# Fitting a minibinder to an AraC-type DNA-binding domain

A tryptophan, with the largest ring system of any side chain, stands out on the helical surface studied here. It belongs to our target, a bacterial AraC-type DNA-binding domain, and shares the site with other hydrophobic residues and several arginines. The binder is an 89-residue helical miniprotein. All structures and binding effects below come from computation, and none is an experimental observation.

Target sequence: MHEMPTVAGLAQEAGLSRSVFFERFRRAVGVTPMEYLLAWRMALAKNLLRREGGGIAEVAVRVGYGSASTFSVAFSRHVGLPPAAYAREHSQSA

Starting binder: SDELSPEEKEIVEIFRENQAELPELSLEVNDPELLAKLVFDASAIAGMYLTKVEKAPDKKKRKKILKKYRKKMKKFRKYQRKQLKKAAQ

Structure prediction before any mutation:
């Protein structure tokens, strides 16, 4: 396997700790990498729900949640609608 | 914030462009750990280059660092596509 870029390797290259890189990211971008990952997971979930409205549990697993209920709470908080409601309102209009 | 240099602003813009297309590229991928890793790696690359630009002594050095970031992100985007294609199988 080809070696993948790593945070540790990047930190060693710059002579800084991983947390310093993530703090600089936060100051410039406005959110932490974890908060950004949350937003990204919700964007992917929206796309999956719009395509065919597949099972909520399947979408939850695909975006990295351990359960449909944990996913639904996070989705509702971030998006403002439960996943099922979102799918009904944003699936194919025709 | 509002005190980012032009070079720092471009680093953030390139990072956001890479991330904006990622959800669509990932629709056929069932590997949430890979997707999270790609997000974190892109974030770390951006953070490293933002740090380098902040520490640069002048604009000439900031532009040189930005040029290196563009090259690094070109390589990262190729790696990202390869990983997503392999995972989509």
């Amino acid at each position: 396997m080809h070696e993948m870029p790593t945070v540790a390797g990047l930190a060693q290259e710059a002579g800084l700790s991983r947390s310093v890189f993530f703090e600089r990211f936060r100051r410039a971008v406005g959110v932490t990498p974890m908060e950004y990952l949350l937003a990204w997971r919700m964007a992917l979930a929206k796309n999956l729900l719009r395509r065919e409205g597949g099972g909520i549990a399947e979408v939850a697993v695909r975006v990295g949640y351990g359960s449909a209920s944990t996913f639904s709470v996070a989705f509702s908080r971030h998006v403002g609608l439960p996943p099922a409601a979102y799918a009904r309102e944003h699936s194919q209009s025709a | 914030s509002d005190e980012l240099s032009p070079e720092e602003k471009e680093i953030v813009e390139i990072f956001r462009e890479n991330q904006a297309e990622l959800p669509e590229l990932s629709l056929e991928v069932n590997d949430p750990e890979l997707l999270a890793k790609l997000v974190f790696d892109a974030s770390a690359i951006a953070g490293m280059y933002l740090t380098k630009v902040e520490k640069a002594p002048d604009k000439k050095k900031r532009k040189k660092i930005l040029k290196k970031y563009r090259k690094k992100m070109k390589k990262f985007r190729k790696y990202q596509r390869k990983q997503l294609k392999k995972a989509a199988q």

Each step makes one or more replacements in the baseline, the best design so far, and is compared with it. Replacements are always in the binder, and residues of the other chain are marked as the target's.

## Step 1. E24S

Binder E24, in helix 1, has no lasting contact with the target. Predicted binding is about the same with serine, and the baseline stays. S24 finds no partner either, which probably explains the indifference.

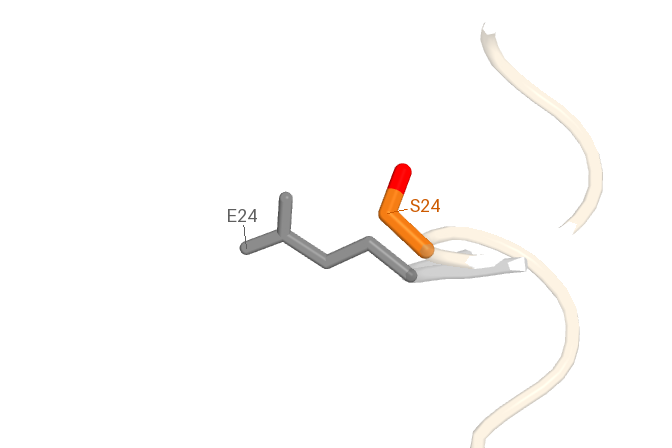
E24S, with no target residue near enough to draw; close-ups show old side chains in gray, new ones in orange and target residues in blue. The close-ups each come from a single predicted structure, whose polar contacts are dashed; only those that persist from model to model count as bonds in the text.

## Step 2. R16H + E28D + A44E

In helix 1, R16 hydrogen-bonds to the backbone of target V29, and E28 pairs with target R51. In helix 2, A44 grazes target V7, L10, F21 and F22.

The variant is predicted to bind more tightly and becomes the baseline. H16 packs against and hydrogen-bonds to target Y36, while D28 keeps the salt bridge. E44 lies against target F21 and R18, and both it and binder D41 pair with that arginine. Better charge matching may help, but no replacement can be credited alone.

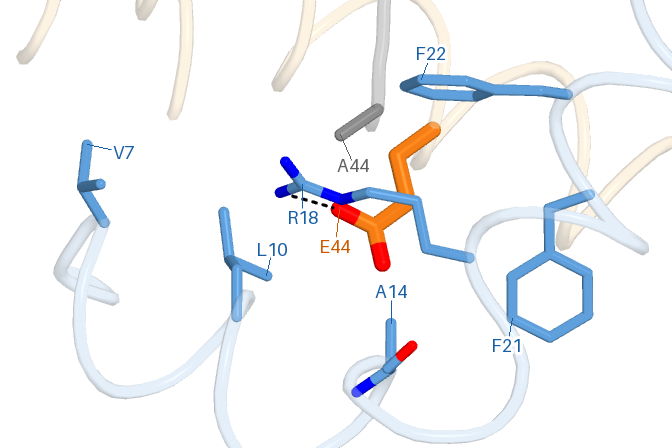
A44E beside target R18, F21 and F22.

## Step 3. L27I + V29I + F40H

The backbone of L27 hydrogen-bonds to target R62, which loop residue V29 just brushes. F40, in helix 2, rests on target F22, P33, M34 and L37.

Predicted binding is far weaker, so we keep the baseline. I27 retains the hydrogen bond and meets target N47 and R51, and I29 changes little. H40 holds only target F22, making a polar ring on this hydrophobic patch the likeliest cause.

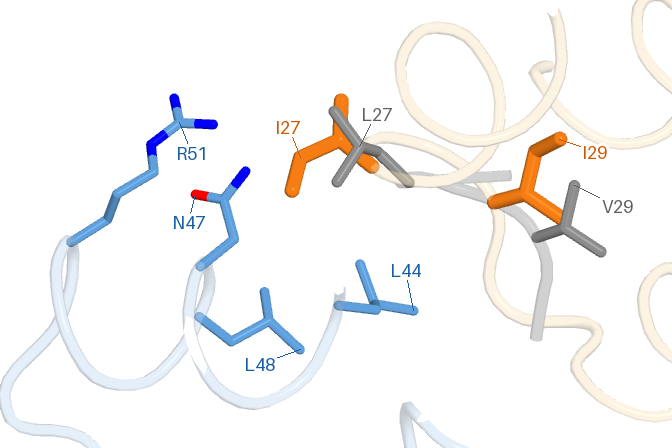
L27I and V29I, with target L44, N47, L48 and R51.

## Step 4. A46L

A46, in helix 2, makes only glancing contact with target F25. Leucine leaves predicted binding essentially unchanged and is not kept. It does pack on that ring, but binder V12 loses target A28 and V29, and binder D41 loses its salt bridge. Gains and losses may cancel.

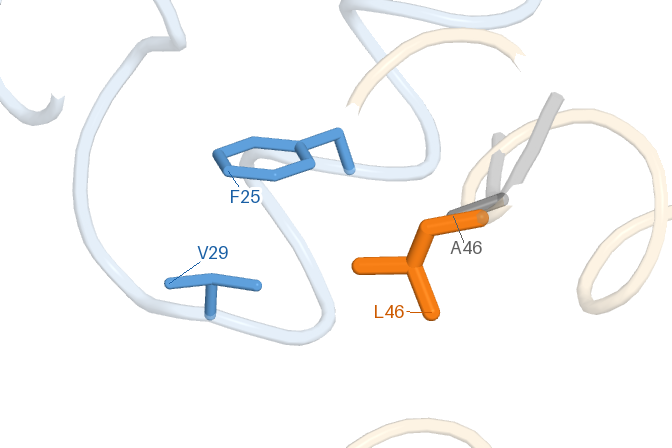
A46L near target F25 and V29.

## Step 5. D2E + E13A + S43I

Neither D2, in the opening loop, nor E13, in helix 1, holds a target contact. S43, in helix 2, sits against target F25 and P33.

This design is predicted to bind far more tightly, and all three replacements enter the baseline. E2 and A13 remain out of contact, whereas I43 adds target F22 and Y36 to the serine's partners. Filling an aromatic hollow with a branched hydrocarbon is the natural explanation, though S43I is not tested alone.

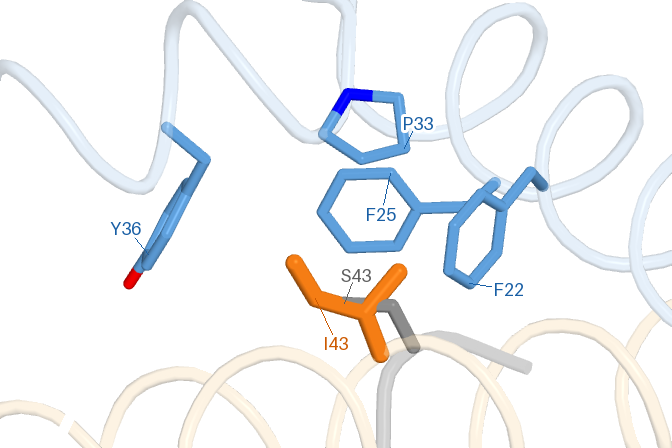
S43I among target F22, F25, P33 and Y36.

## Step 6. E24V + S26G + L50F

In helix 1, E24 now skims target N47, and S26 lightly touches target W40, L44 and R62. L50, in helix 2, packs against target R24 and A28.

The combination is predicted to bind more weakly and is dropped. V24 has no partner and G26 hardly any. F50 also reaches target F25 and V29, but binder V12 loses the latter. The ring may crowd its neighbor, or glycine may loosen the helix.

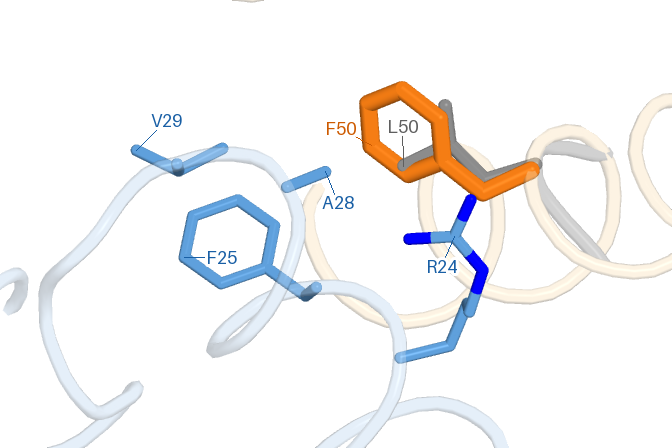
L50F with target R24, F25, A28 and V29.

## Step 7. D28Q + V39F + M48L

D28 forms the salt bridge to target R51. In helix 2, V39 contacts target L37 and W40, and M48 contacts target F21.

Much weaker binding is predicted, and the baseline stands. Neutral Q28 gives up the bridge, while L48 adds target L10. F39 gains target Y36 as binder I43 loses it, and binder A36 comes off target L37. Both the missing charge and crowding by the ring are plausible causes.

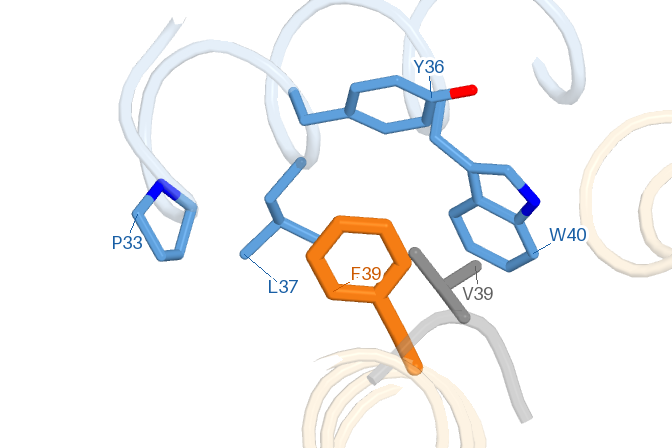
V39F beside target P33, Y36, L37 and W40.

## Step 8. L4A + F40G + T51I

Loop residue L4 leans on target A28, F40 covers the patch around target P33, and T51, in helix 2, grazes target F21 and R24.

The variant is predicted to bind far more weakly and is discarded. I51 packs against target L16, F21 and R24, but A4 and G40 contact nothing, and binder E44 loses its salt bridge. Stripping away the phenyl ring probably costs most, since it uncovers a broad hydrophobic surface.

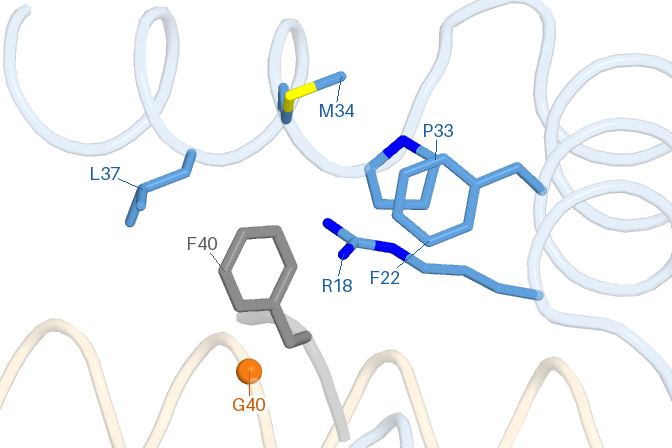
F40G facing target F22, P33, M34 and L37.

## Step 9. E8P + F15Y + M48Y

In helix 1, E8 pairs with target R24, and F15 lies against target F25 and Y36. M48 rests on target F21.

Predicted binding becomes much weaker, leaving the baseline in place. Y15 keeps the same partners and Y48 adds target L10, but P8 loses the salt bridge, and binder L4 and Q19 lose contacts too. Proline, which lacks a backbone NH, may disturb helix 1, though the tyrosines could also contribute.

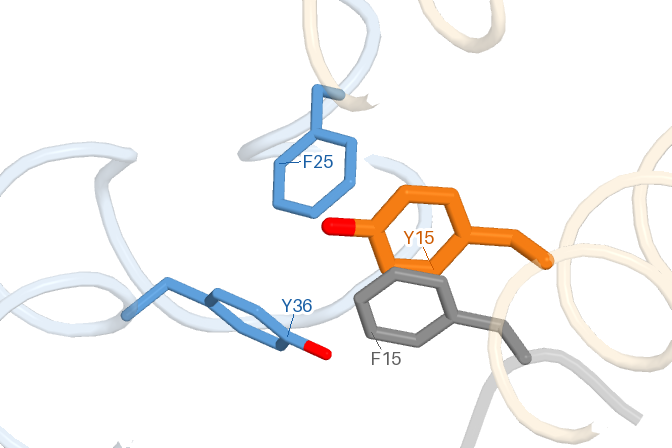
F15Y against target F25 and Y36.

## Step 10. P23L

P23, within helix 1, packs against target W40, A43 and L44. With leucine the design is predicted to bind more tightly, so this is the new baseline.

L23 has the same partners, while binder S26 gains target L44 and binder V39 gains target Y36. Here the benefit belongs to one replacement. A flexible, helix-friendly residue probably lets this segment settle around the tryptophan better than proline does.

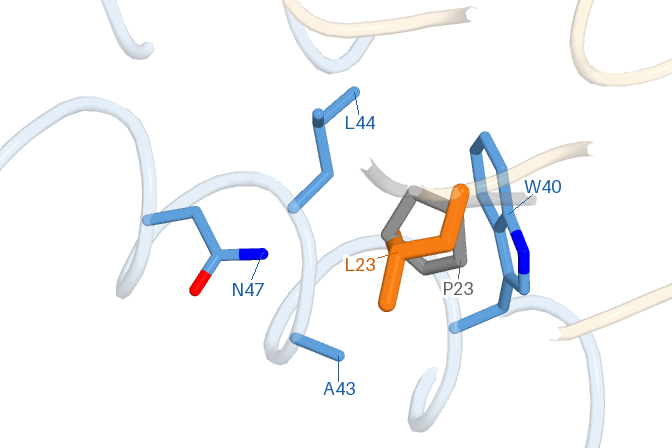
P23L with target W40, A43, L44 and N47.

## Step 11. F40M

In this baseline, F40 contacts target P33, M34 and L37. Methionine is predicted to bind about as tightly and is not adopted. M40 trades target M34 for F22 and keeps the rest, suggesting that the patch needs hydrophobic coverage but not necessarily a ring.

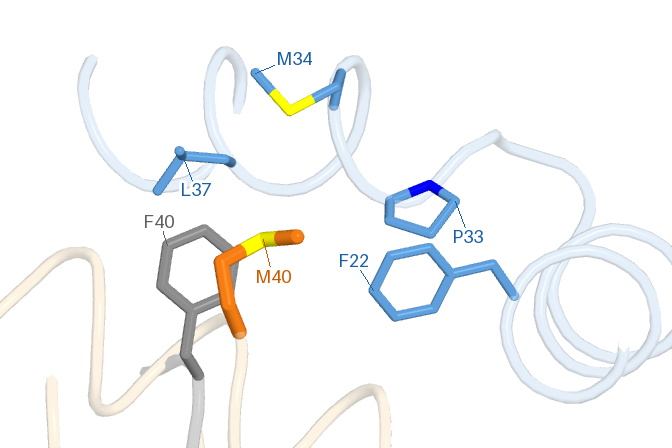
F40M over target F22, P33, M34 and L37.

## Step 12. V29I

Loop residue V29 now hydrogen-bonds through its backbone to target R62. Isoleucine makes no appreciable difference to predicted binding, and valine stays. The bond persists, as one expects of a main-chain interaction. This also suggests that V29I was not the trouble in step 3.

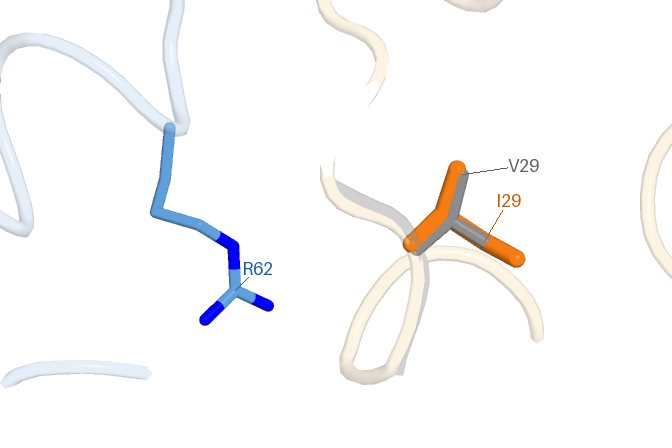
V29I next to target R62.

## Step 13. F15M + E44M + M48E

F15 sits on target F25 and Y36, E44 against target R18, and M48 against target F21.

The design is predicted to bind more weakly and is set aside. M15 adds target V29, and M44 leaves the arginine for target V7, L10, F21 and F22. E48 touches target L10 but comes close to target E13. Repulsion between the glutamates may contribute, as may losing the ring at binder position 15.

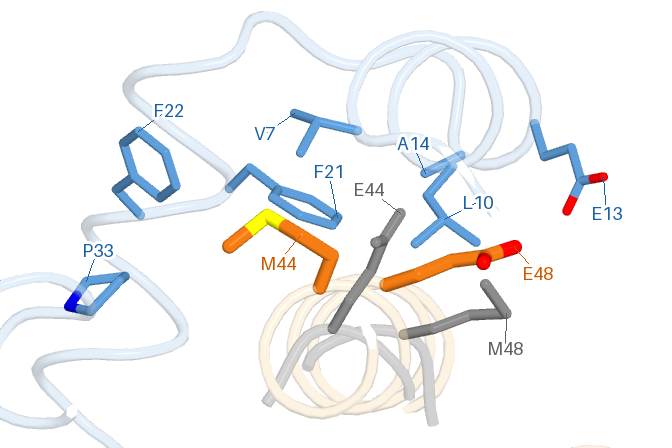
E44M and M48E near target V7, L10, E13, F21 and F22.

## Step 14. Q19Y + P32E + F40W

Q19, in helix 1, contacts target Y36. In helix 2, P32 meets target G64, and F40 covers target P33, M34 and L37.

Far weaker binding is predicted, so none is kept. Y19 adds target W40, and E32 pairs with target R41. The new tryptophan reaches target V7 and F22 but leaves L37, while binder A36, V39 and I43 each lose a partner. The larger rings may be levering helix 2 out of place.

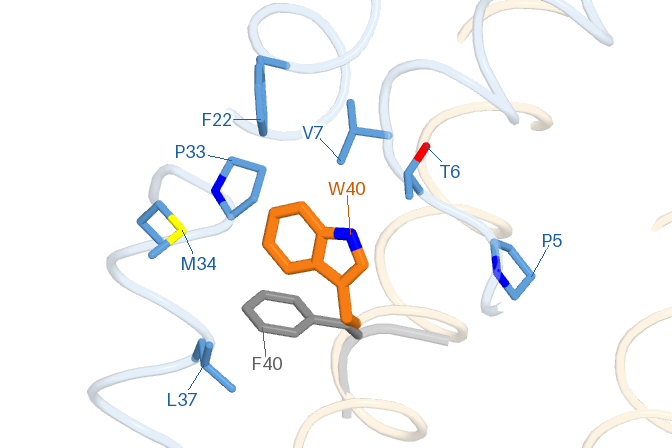
F40W with target V7, F22, P33, M34 and L37.

## Step 15. E8D

E8 makes a salt bridge with target R24. Shortening it to aspartate leaves predicted binding about level, and the baseline is retained. D8 forms the same bridge, presumably because the long arginine can accommodate either acid.

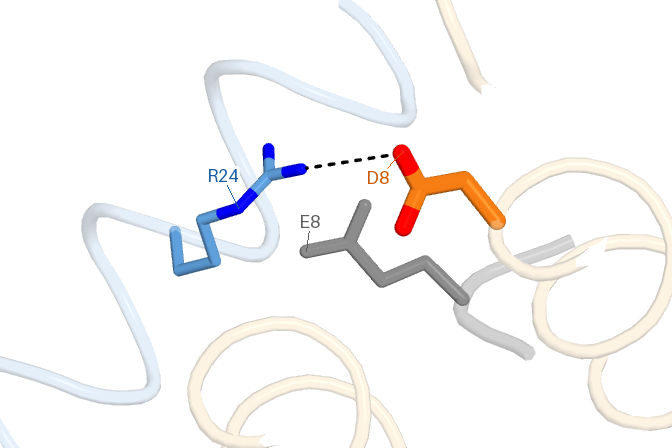
E8D opposite target R24.

## Step 16. P32A + E44A + M48Q

Along helix 2, P32 contacts target G64, E44 target R18, and M48 target F21.

Binding is predicted to be much the same, and the baseline holds. A32 and A44 only skim the target, while Q48 still rests on target F21. These positions seem tolerant, which cautions against giving A44E all the credit for step 2.

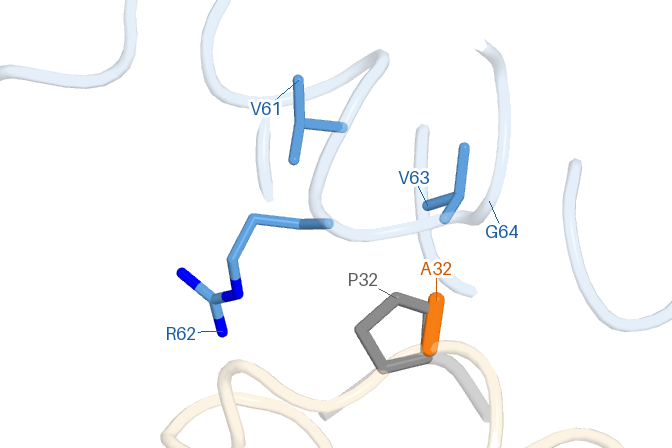
P32A beside target V61, R62, V63 and G64.

## Step 17. L22E + L23F + L50K

L22 and L23 both pack against target W40, with L23 also touching target A43 and L44. L50 rests on target A28.

The variant is predicted to bind far more weakly and is rejected. No reliable bound arrangement emerges, so contacts cannot explain the result. Charging two hydrophobic contact positions while enlarging another could plausibly disrupt docking.

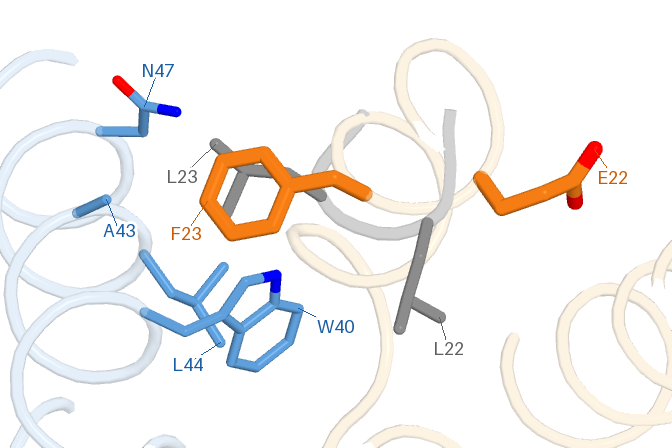
L23F and L22E laid onto the baseline's pose, near target W40, A43, L44 and N47.

## Step 18. L23Q + L27V + E54N

L23 lies on target W40, A43 and L44. L27 touches target N47 and bonds through its backbone to target R62. E54, in helix 2, pairs with target R24 and R27.

Predicted binding hardly moves, and the baseline remains. Q23 keeps the packing and hydrogen-bonds to the backbone of target W40 and L44. V27 retains its bond and adds target R51. N54 hydrogen-bonds to target R24, but the salt bridges from binder positions 8 and 54 disappear, as does binder V29's backbone bond. The new interactions may offset these losses.

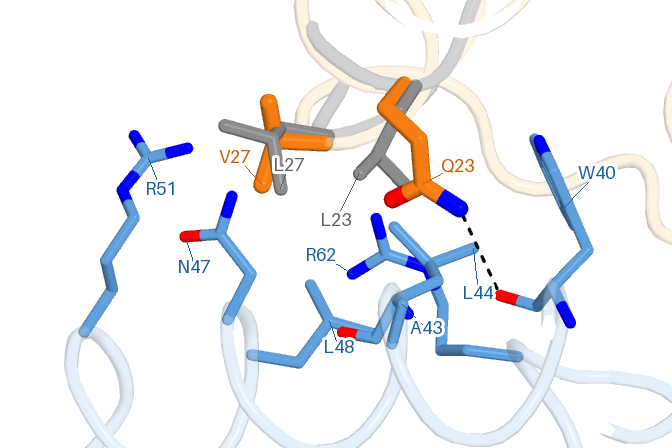
L27V and L23Q with target W40, L44, N47, R51 and R62.

## Step 19. H16Y + Q19V + E44D

H16 now only brushes target Y36, Q19 packs against that same ring, and E44 contacts target R18.

Predicted binding is far weaker, and the replacements are dropped. The complex cannot be modelled with confidence, so the cause is unresolved. One possibility is that a bulky tyrosine and a β-branched valine together fit poorly beside target Y36.

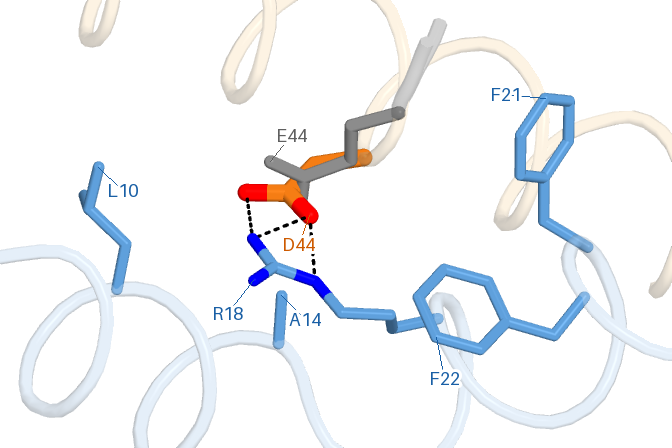
E44D with target L10, A14, R18, F21 and F22.

## What the predictions favor

The best design is the baseline from step 10, carrying D2E + E13A + R16H + P23L + E28D + S43I + A44E. Its interface is modelled with confidence, and it is predicted to bind far more tightly than the starting design.

Final binder: SEELSPEEKEIVAIFHENQAELLELSLDVNDPELLAKLVFDAIEIAGMYLTKVEKAPDKKKRKKILKKYRKKMKKFRKYQRKQLKKAAQ

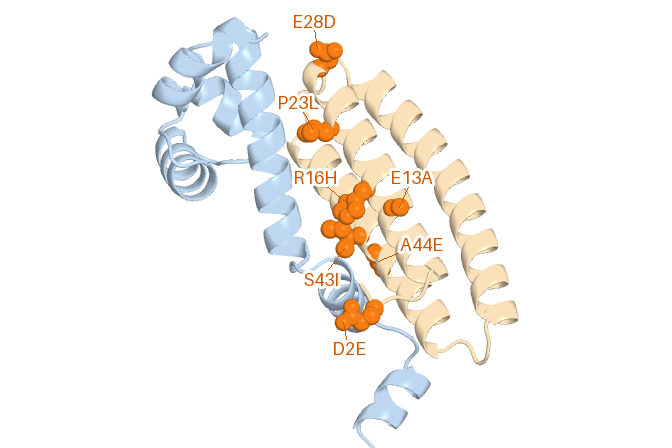
The final complex, with the target pale blue, the binder pale orange and side chains that differ from the start as orange spheres.

The predictions favor closely fitted hydrophobic side chains at the center of this site. Binder L22, L23, L35 and V39 gather around target W40, and leucine at 23 is the one improvement shown in isolation. Binder I43 fills the space among target F22, F25, P33 and Y36, with binder F15 alongside. Binder position 40 suits phenylalanine or methionine, whereas variants with glycine, histidine or tryptophan there all fare badly, albeit alongside other replacements.

Around this center, the favored design sets acids at binder positions 8, 28 and 54 against target R51, R24 and R27 as a group, though those at 8 and 54 can apparently give way to other polar contacts. The backbone at binder positions 27 and 29 holds target R62 and accepts modest side-chain changes.

Combined replacements suggest what to avoid: extra bulk at binder positions 39 and 40, charges in place of the leucines at 22 and 50, an acid at 48 near target E13, and proline in helix 1. A new contact appears to help only when the neighboring residues can keep theirs.